The target is thioredoxin from an unclassified Hydrogenobaculum.

Target sequence: MRYFRIFLTFLAFSIMVFADDTTSNVSNANPTIWHGLYIYYYNQAKELSKKEHKPVLLYFYGNDCTYCDLFDQYVLQKPDVVDFINKHFVFSSVNVDDSGGNKFIRKFRLFGTPAFAVVYPNGHFRVYQGYKTKEQFLYILSKLYK

Starting minibinder sequence: MSMREKLLELLEEGRYEEAIREYLRWWEEIPEPRGNFYSPEKIIEVAKEEGIDSKEDIARIFFESFEAINQ

Folding the sequences together gives this model.
């Protein structure tokens, strides 16, 4: 799995496959660009969310997560999804199996992956759990970005 | 009575050990869920890391897991 993680699990790595232990805490890093999707560390995403008056879209994934791989491939990297996210949200992702991941599991009350939260500048959030088709995902986001 | 109603009634009556047992029984009987949902053991592990281990809290977290899976 780990050697295929680098090459086969994601055609494009969620945050930097080779630096996956630092999904937060880098305050001034530029985003990672993945299939056109701008991916920020969560702390930076929260700052941008306040400045730009856009909610954070926070994606939760884990190691050995087949449905995460499917979501990455059939949903997140699709051009219409990428364009919608970039326009209306500040996107961030967290590997919940990394060090510190259990804090995210508790804070967002996660019971599995894939999952995502929409986090507003005032700190209010909504959580959605389990695989969503592209159409389901876009519909949900369309109701939440204001 | 649905499983959801049974769990909720047990919680409302403070019958937390019974609610835990009902959730564990249900978990063993469900077909493969649509996603990588956490086992009861993983849920308890995470709860303990955050200092949460009372029977009431575990029963309530299991109910939240039930709702997430059946969402």
């Amino acid at each position: 799995m780990r050697y295929f993680r680098i090459f086969l699990t994601f055609l494009a790595f969620s945050i930097m496959v080779f630096a996956d232990d630092t999904t937060s805490n880098v305050s001034n890093a530029n985003p990672t660009i993945w299939h056109g999707l701008y991916i920020y560390y969560y702390n930076q995403a929260k700052e941008l969310s306040k400045k730009e008056h856009k909610p954070v879209l926070l994606y939760f994934y884990g190691n050995d997560c087949t449905y995460c791989d499917l979501f990455d491939q059939y949903v997140l990297q699709k051009p219409d999804v990428v364009d919608f996210i970039n326009k209306h949200f500040v996107f961030s992702s967290v590997n919940v199996d990394d060090s510190g991941g259990n804090k995210f599991i508790r804070k967002f009350r996660l019971f599995g992956t894939p999952a995502f939260a929409v986090v507003y500048p005032n700190g209010h959030f909504r959580v959605y759990q389990g695989y969503k088709t592209k159409e389901q995902f876009l519909y949900i986001l369309s109701k939440l970005y204001k | 009575m649905s499983m959801r109603e049974k769990l909720l009634e047990l919680l409302e009556e403070g019958r937390y050990e019974e609610a835990i047992r009902e959730y564990l029984r249900w978990w063993e009987e469900i077909p493969e869920p649509r996603g990588n949902f956490y086992s009861p053991e993983k849920i308890i592990e995470v709860a303990k890391e955050e200092g949460i281990d009372s029977k009431e809290d575990i029963a309530r977290i299991f109910f939240e897991s039930f709702e997430a899976i059946n969402q």

None of these binders has been made or tested, so every structure and outcome is a computed prediction.

Is N36L/V46A predicted to improve on the starting design, or is it a liability?

Result: It's a predicted liability, and the starting design stays. There, the binder's loop residue Asn36 forms a backbone hydrogen bond with target Thr113, while Val46 in helix 3 rests against target Asn102, Ile105 and Arg106. The mutant cannot be placed reliably on the target, so its contacts offer no explanation.

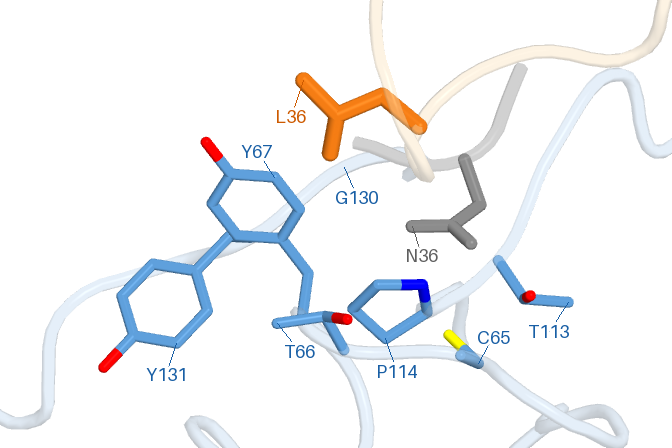
N36L near target Cys65, Tyr67 and Thr113, with the old side chain gray, the new one orange and target residues blue. Only one of the repeated predictions is pictured each time, with dashes for its possible hydrogen bonds; some don't hold up in repeat predictions, and the text doesn't count them.

Is I52L/S65A tolerated without loss of predicted affinity?

Result: Yes, and predicted affinity even improves, so both substitutions are kept. Binder loop position 52 goes from grazing target Arg106 to making no stable contact. In helix 4, Ala65 lies against target Phe111 as serine did, and a nonpolar methyl group may suit that ring better than a hydroxyl. Binder Arg34 also gains packing and a backbone hydrogen bond with target Tyr131, although binder Phe37 leaves Phe111.

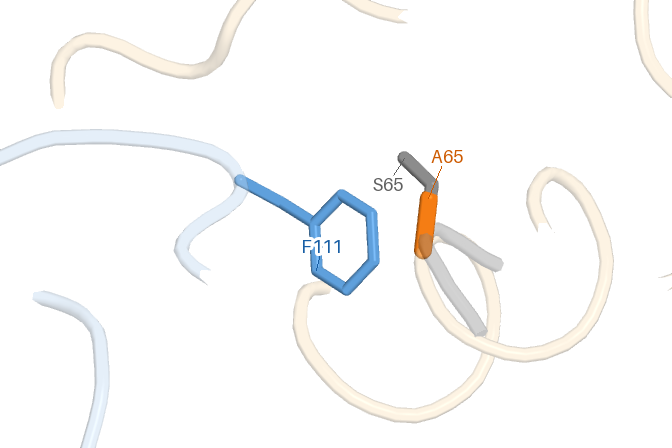
S65A beside target Phe111.

Is N36F/I43V predicted to bind better than, worse than or the same as the best design so far?

Result: Far worse in the prediction. Binder Phe36 keeps the backbone bond to target Thr113 but trades target Cys65 for Tyr67 and Tyr131, while binder Arg34 loses its hold on Tyr131. The bulky ring may be displacing its loop neighbor. In helix 3, the shorter Val43 still reaches target Phe111.

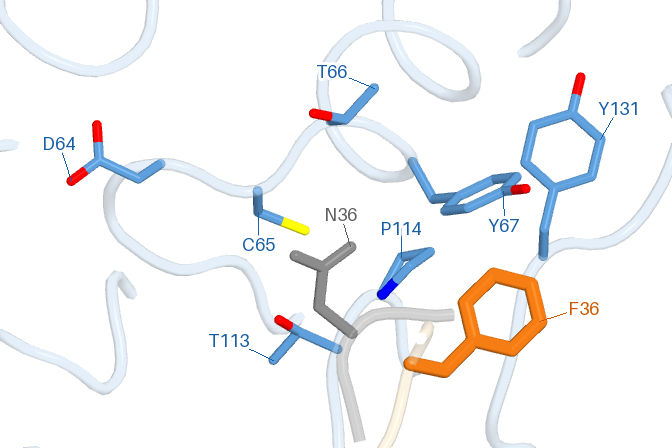
N36F among target Cys65, Tyr67, Thr113 and Tyr131.

Would ordering R34K/F37W/Y38F be expected to give me a better binder than I have now?

Result: Yes, a better predicted binder, and all three loop substitutions carry forward. Where binder Phe37 met target Gln129 and Gly130, the larger Trp37 spans Phe111, Gly112 and Gln129. Binder Phe38 retains tyrosine's backbone bond to target Phe111 and its packing with Ile105, Leu110, Phe111 and Gly112, and adds Thr113. Better coverage of this largely nonpolar patch may outweigh binder Lys34 letting go of target Tyr131.

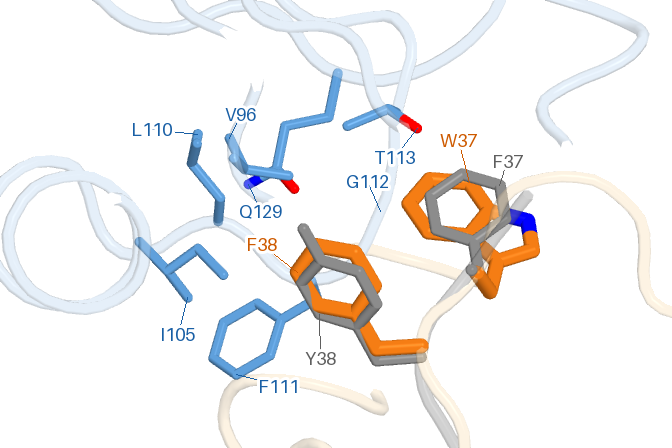
Y38F and F37W with target Ile105, Leu110, Phe111, Gly112 and Gln129.

Could you help me check whether A19F/W37F is predicted to beat the best design so far?

Result: No, it's predicted to be a poorer binder. Binder position 19, in helix 2, has no lasting target contact in either form. Phe37 only brushes target Phe111 and Gly112, where tryptophan packed against both and Gln129. The smaller ring is a plausible cause, though Phe19 could affect the binder's own fold.

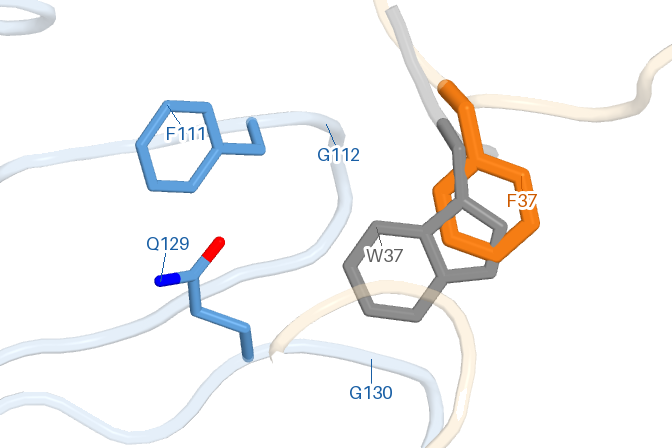
W37F beside target Phe111, Gly112, Gln129 and Gly130.

Is the computed effect of E50Y/A65M/Q71T on affinity enhancing, neutral or detrimental?

Result: Detrimental, as computed. Tyr50 in binder helix 3 stays against target Arg106 and adds contacts with Asn102 and Lys103, but removes a negative charge from this basic area. Binder Met65 still meets target Phe111, while Thr71 at the binder's end loses glutamine's hydrogen bond to the target Gln129 backbone. Lost charge, added bulk or the missing bond could each contribute.

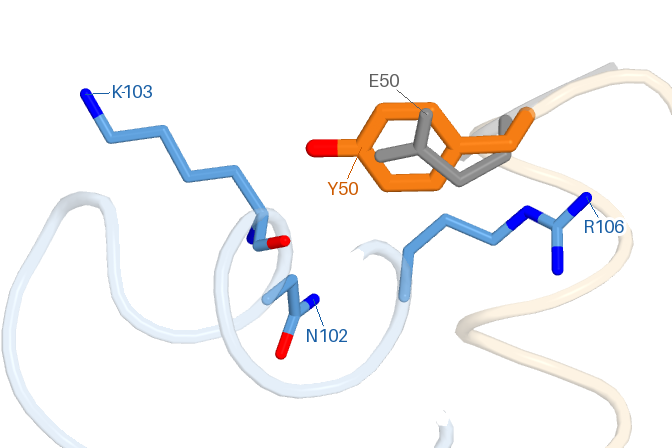
E50Y with target Asn102, Lys103 and Arg106.

Does L52I/I61T improve predicted binding, or is it a liability?

Result: Neither; it's about neutral in the prediction and is not adopted. Binder position 52 gives up only a glancing contact with target Arg106. In helix 4, Thr61 scarcely reaches target Phe111, against which isoleucine packed. That contact therefore seems dispensable here.

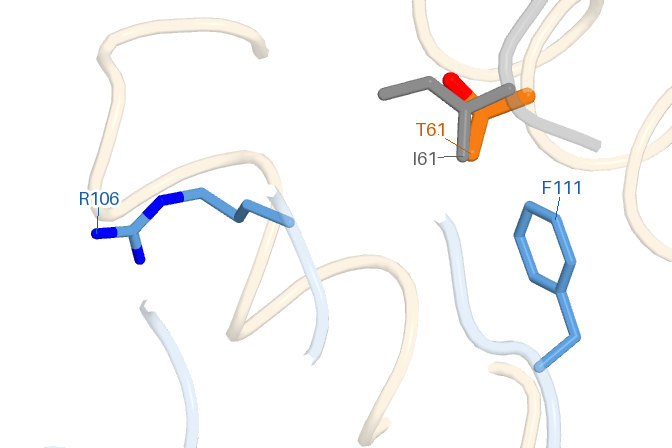
I61T near target Arg106 and Phe111.

Can the binder take E50M/L52R without losing predicted affinity?

Result: No, predicted affinity is lost. Binder Met50 lies against target Arg106 as glutamate did, and Arg52 loses leucine's faint touch there. Since the packing changes little, the cause may be electrostatic: the mutant removes an acid and adds a base near a positive target side chain.

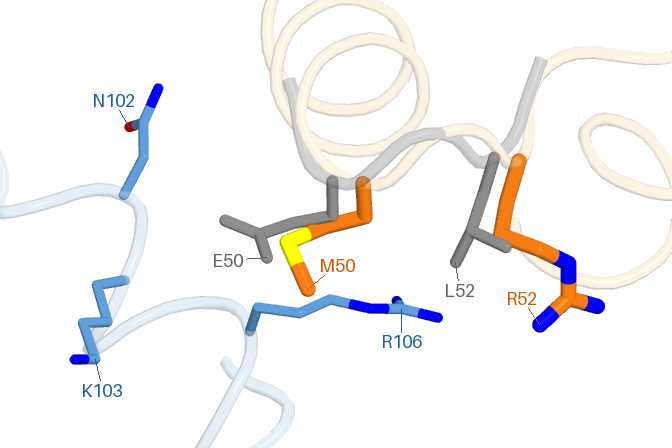
E50M and L52R near target Asn102, Lys103 and Arg106.

How does E32K/V46I compare with the best design so far in modelled binding: better, worse or the same?

Result: Far better as modelled, and both substitutions are kept. Binder Ile46 meets target Asn102, Ile105 and Arg106 just as valine did, and its extra carbon may fill the space more snugly. Loop position 32 makes no persistent contact before or after, but nearby binder Lys34 now packs against target Tyr67 and Tyr131 and bonds to the latter's backbone. Neither substitution can be credited alone.

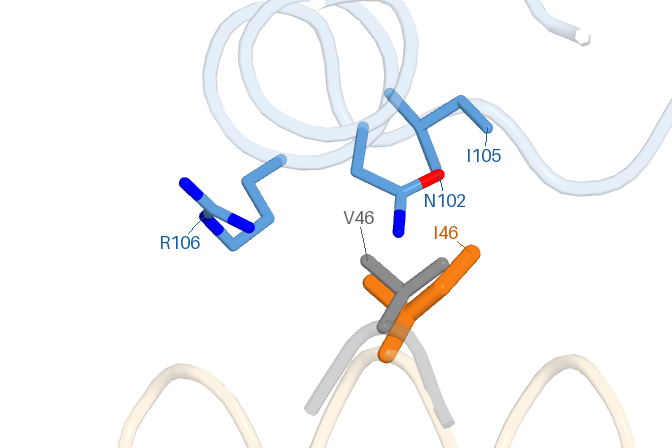
V46I against target Asn102, Ile105 and Arg106.

If I ordered K34I/A65L, should I expect a better binder?

Result: No, expect a far worse one. Binder Ile34 preserves lysine's contacts with target Tyr67 and Tyr131, but Leu65 meets target Arg109 where alanine met Phe111. Binder Asn36 also exchanges its hydrogen bonds to the target backbone at Thr66 and Tyr67 for one at Asp64. Leucine may be too large for alanine's place, shifting the interface.

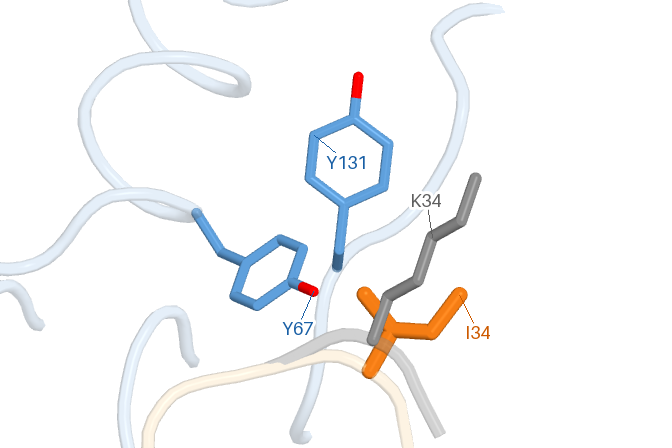
K34I beside target Tyr67 and Tyr131.

Could you check whether K34W/G35Q/A68M is a better predicted binder than the best design so far?

Result: No, it's predicted to be much poorer. Binder Trp34 loses lysine's contacts with target Tyr67 and Tyr131, and Gln35 loses glycine's light touch on target Tyr67 and Thr113. In helix 4, Met68 keeps alanine's contact with target Phe111 and adds Gln129. The enlarged loop segment apparently no longer settles against the target.

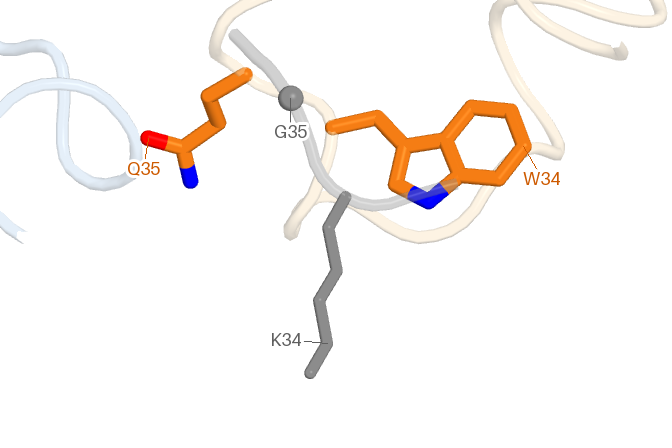
K34W and G35Q, with the old binder laid onto the new pose and no target residue close enough to draw.

How would you classify K34S/N36D/E50M for predicted affinity: enhancing, neutral or detrimental?

Result: Detrimental in the prediction. Binder Ser34 keeps the backbone bond to target Tyr131 but loses packing with both Tyr67 and Tyr131, probably because it is short. Binder Asp36 reproduces asparagine's contacts while adding a charge. Met50 touches target Arg109 as well as Arg106, but cannot complement the charge of either.

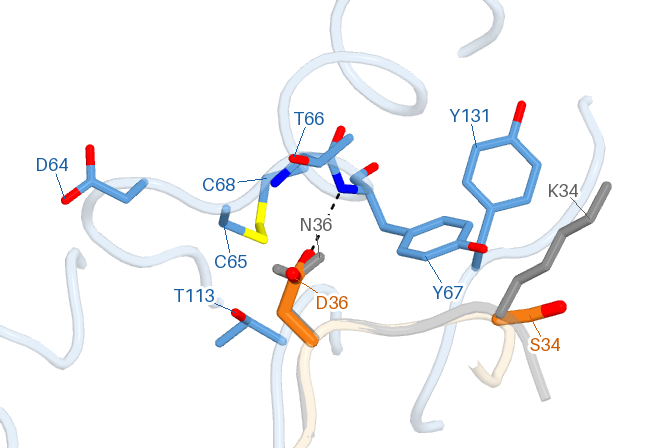
N36D and K34S with target Cys65, Thr66, Tyr67, Thr113 and Tyr131.

Does G35A/E49R help modelled binding, or is it a liability?

Result: It's a liability as modelled. Binder Ala35 adds only faint contacts with target Pro114 and Gly130, while its neighbor Lys34 stops packing against target Tyr131, hinting that the loop needs glycine's flexibility. In helix 3, Arg49 keeps a hydrogen bond to target Asn102 but forfeits glutamate's salt bridge with Arg106, which it may now repel.

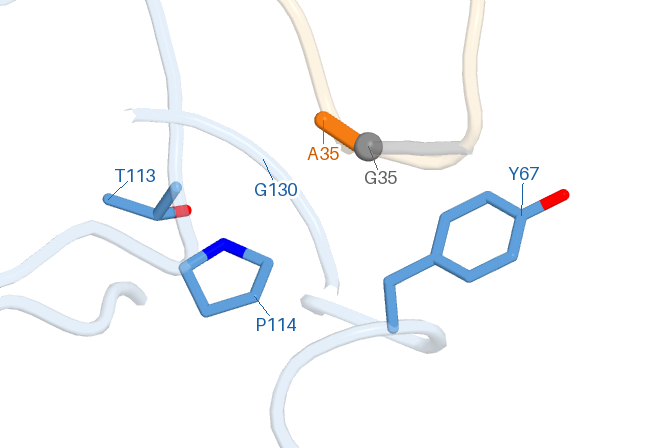
G35A near target Tyr67, Thr113, Pro114 and Gly130.

Is W37F/F38H tolerated with its computed affinity intact?

Result: No, computed affinity falls. Binder Phe37 reaches the same target residues as tryptophan this time. His38 retains packing and the backbone bond with target Phe111 but loses Ile105, Leu110 and Gly112. A smaller, more polar ring seems a poor match for that hydrophobic patch.

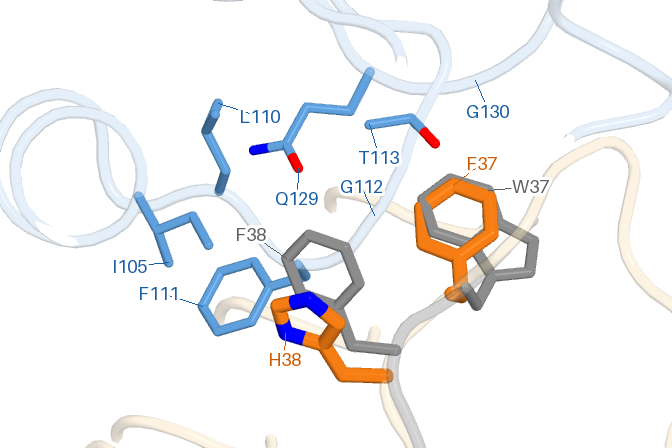
F38H and W37F with target Ile105, Leu110, Phe111, Gly112 and Gln129.

Is F38I/E50K expected to bind better than, worse than or the same as the best design so far?

Result: Far worse, by the prediction. Binder Ile38 holds on to target Phe111 alone, suggesting that hydrophobicity cannot replace the reach of a six-membered ring. Binder Lys50 still lies against target Arg106, now pairing like charges. The salt bridge from binder Lys42 to target Asp97 also disappears.

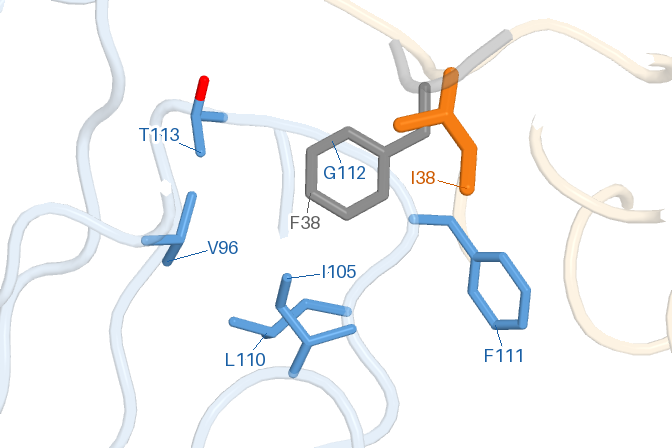
F38I near target Ile105, Leu110, Phe111 and Gly112.

Would choosing F38T/K42E give me a better predicted binder than I have now?

Result: No, a worse predicted binder. Binder Thr38 adds a hydrogen bond to the target Phe111 backbone but gives up Ile105, Leu110 and Gly112. In helix 3, Glu42 loses lysine's salt bridge with target Asp97. The extra bond apparently cannot offset the lost packing and charge pairing.

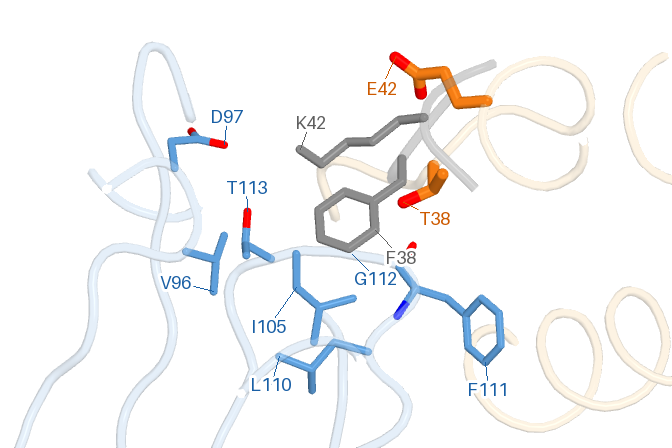
F38T and K42E with target Asp97, Ile105, Leu110 and Phe111.

Which design comes out best overall?

It carries E32K/R34K/F37W/Y38F/V46I/I52L/S65A, has a confidently modelled interface, and is predicted to bind far better than the start.

Final sequence: MSMREKLLELLEEGRYEEAIREYLRWWEEIPKPKGNWFSPEKIIEIAKEEGLDSKEDIARIFFEAFEAINQ

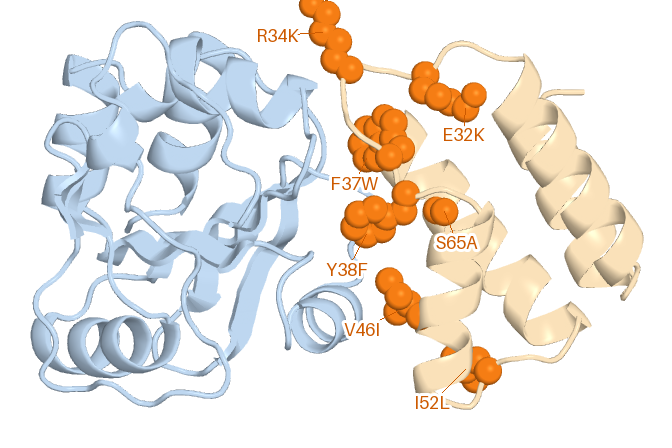
The final complex, with the target pale blue, the binder pale orange and side chains that differ from the start as orange spheres.

What does this target want from a binder?

Every mutant combines substitutions, so preferences at single positions are inferences. The predictions favor a binder loop with Trp37 and Phe38 covering the surface around target Phe111, held by backbone bonds from binder Lys34, Asn36 and Phe38 to target Tyr131, Thr113 and Phe111, respectively. Mutants that replace binder Gly35 or Asn36, shrink Trp37, or put histidine, isoleucine or threonine at 38 all fare worse.

In binder helix 3, the predictions favor the branched, hydrophobic Ile46 against target Ile105, flanked by complementary charges: Lys42 for target Asp97, and Glu49 and Glu50 for target Arg106. Binder Ile43, Ala65 and Ala68 gather around target Phe111, and binder Glu64, never varied, pairs with target Arg109. The predictions argue against enlarging those alanines or removing or reversing the helix 3 charges, even when the replacement reaches more of the target.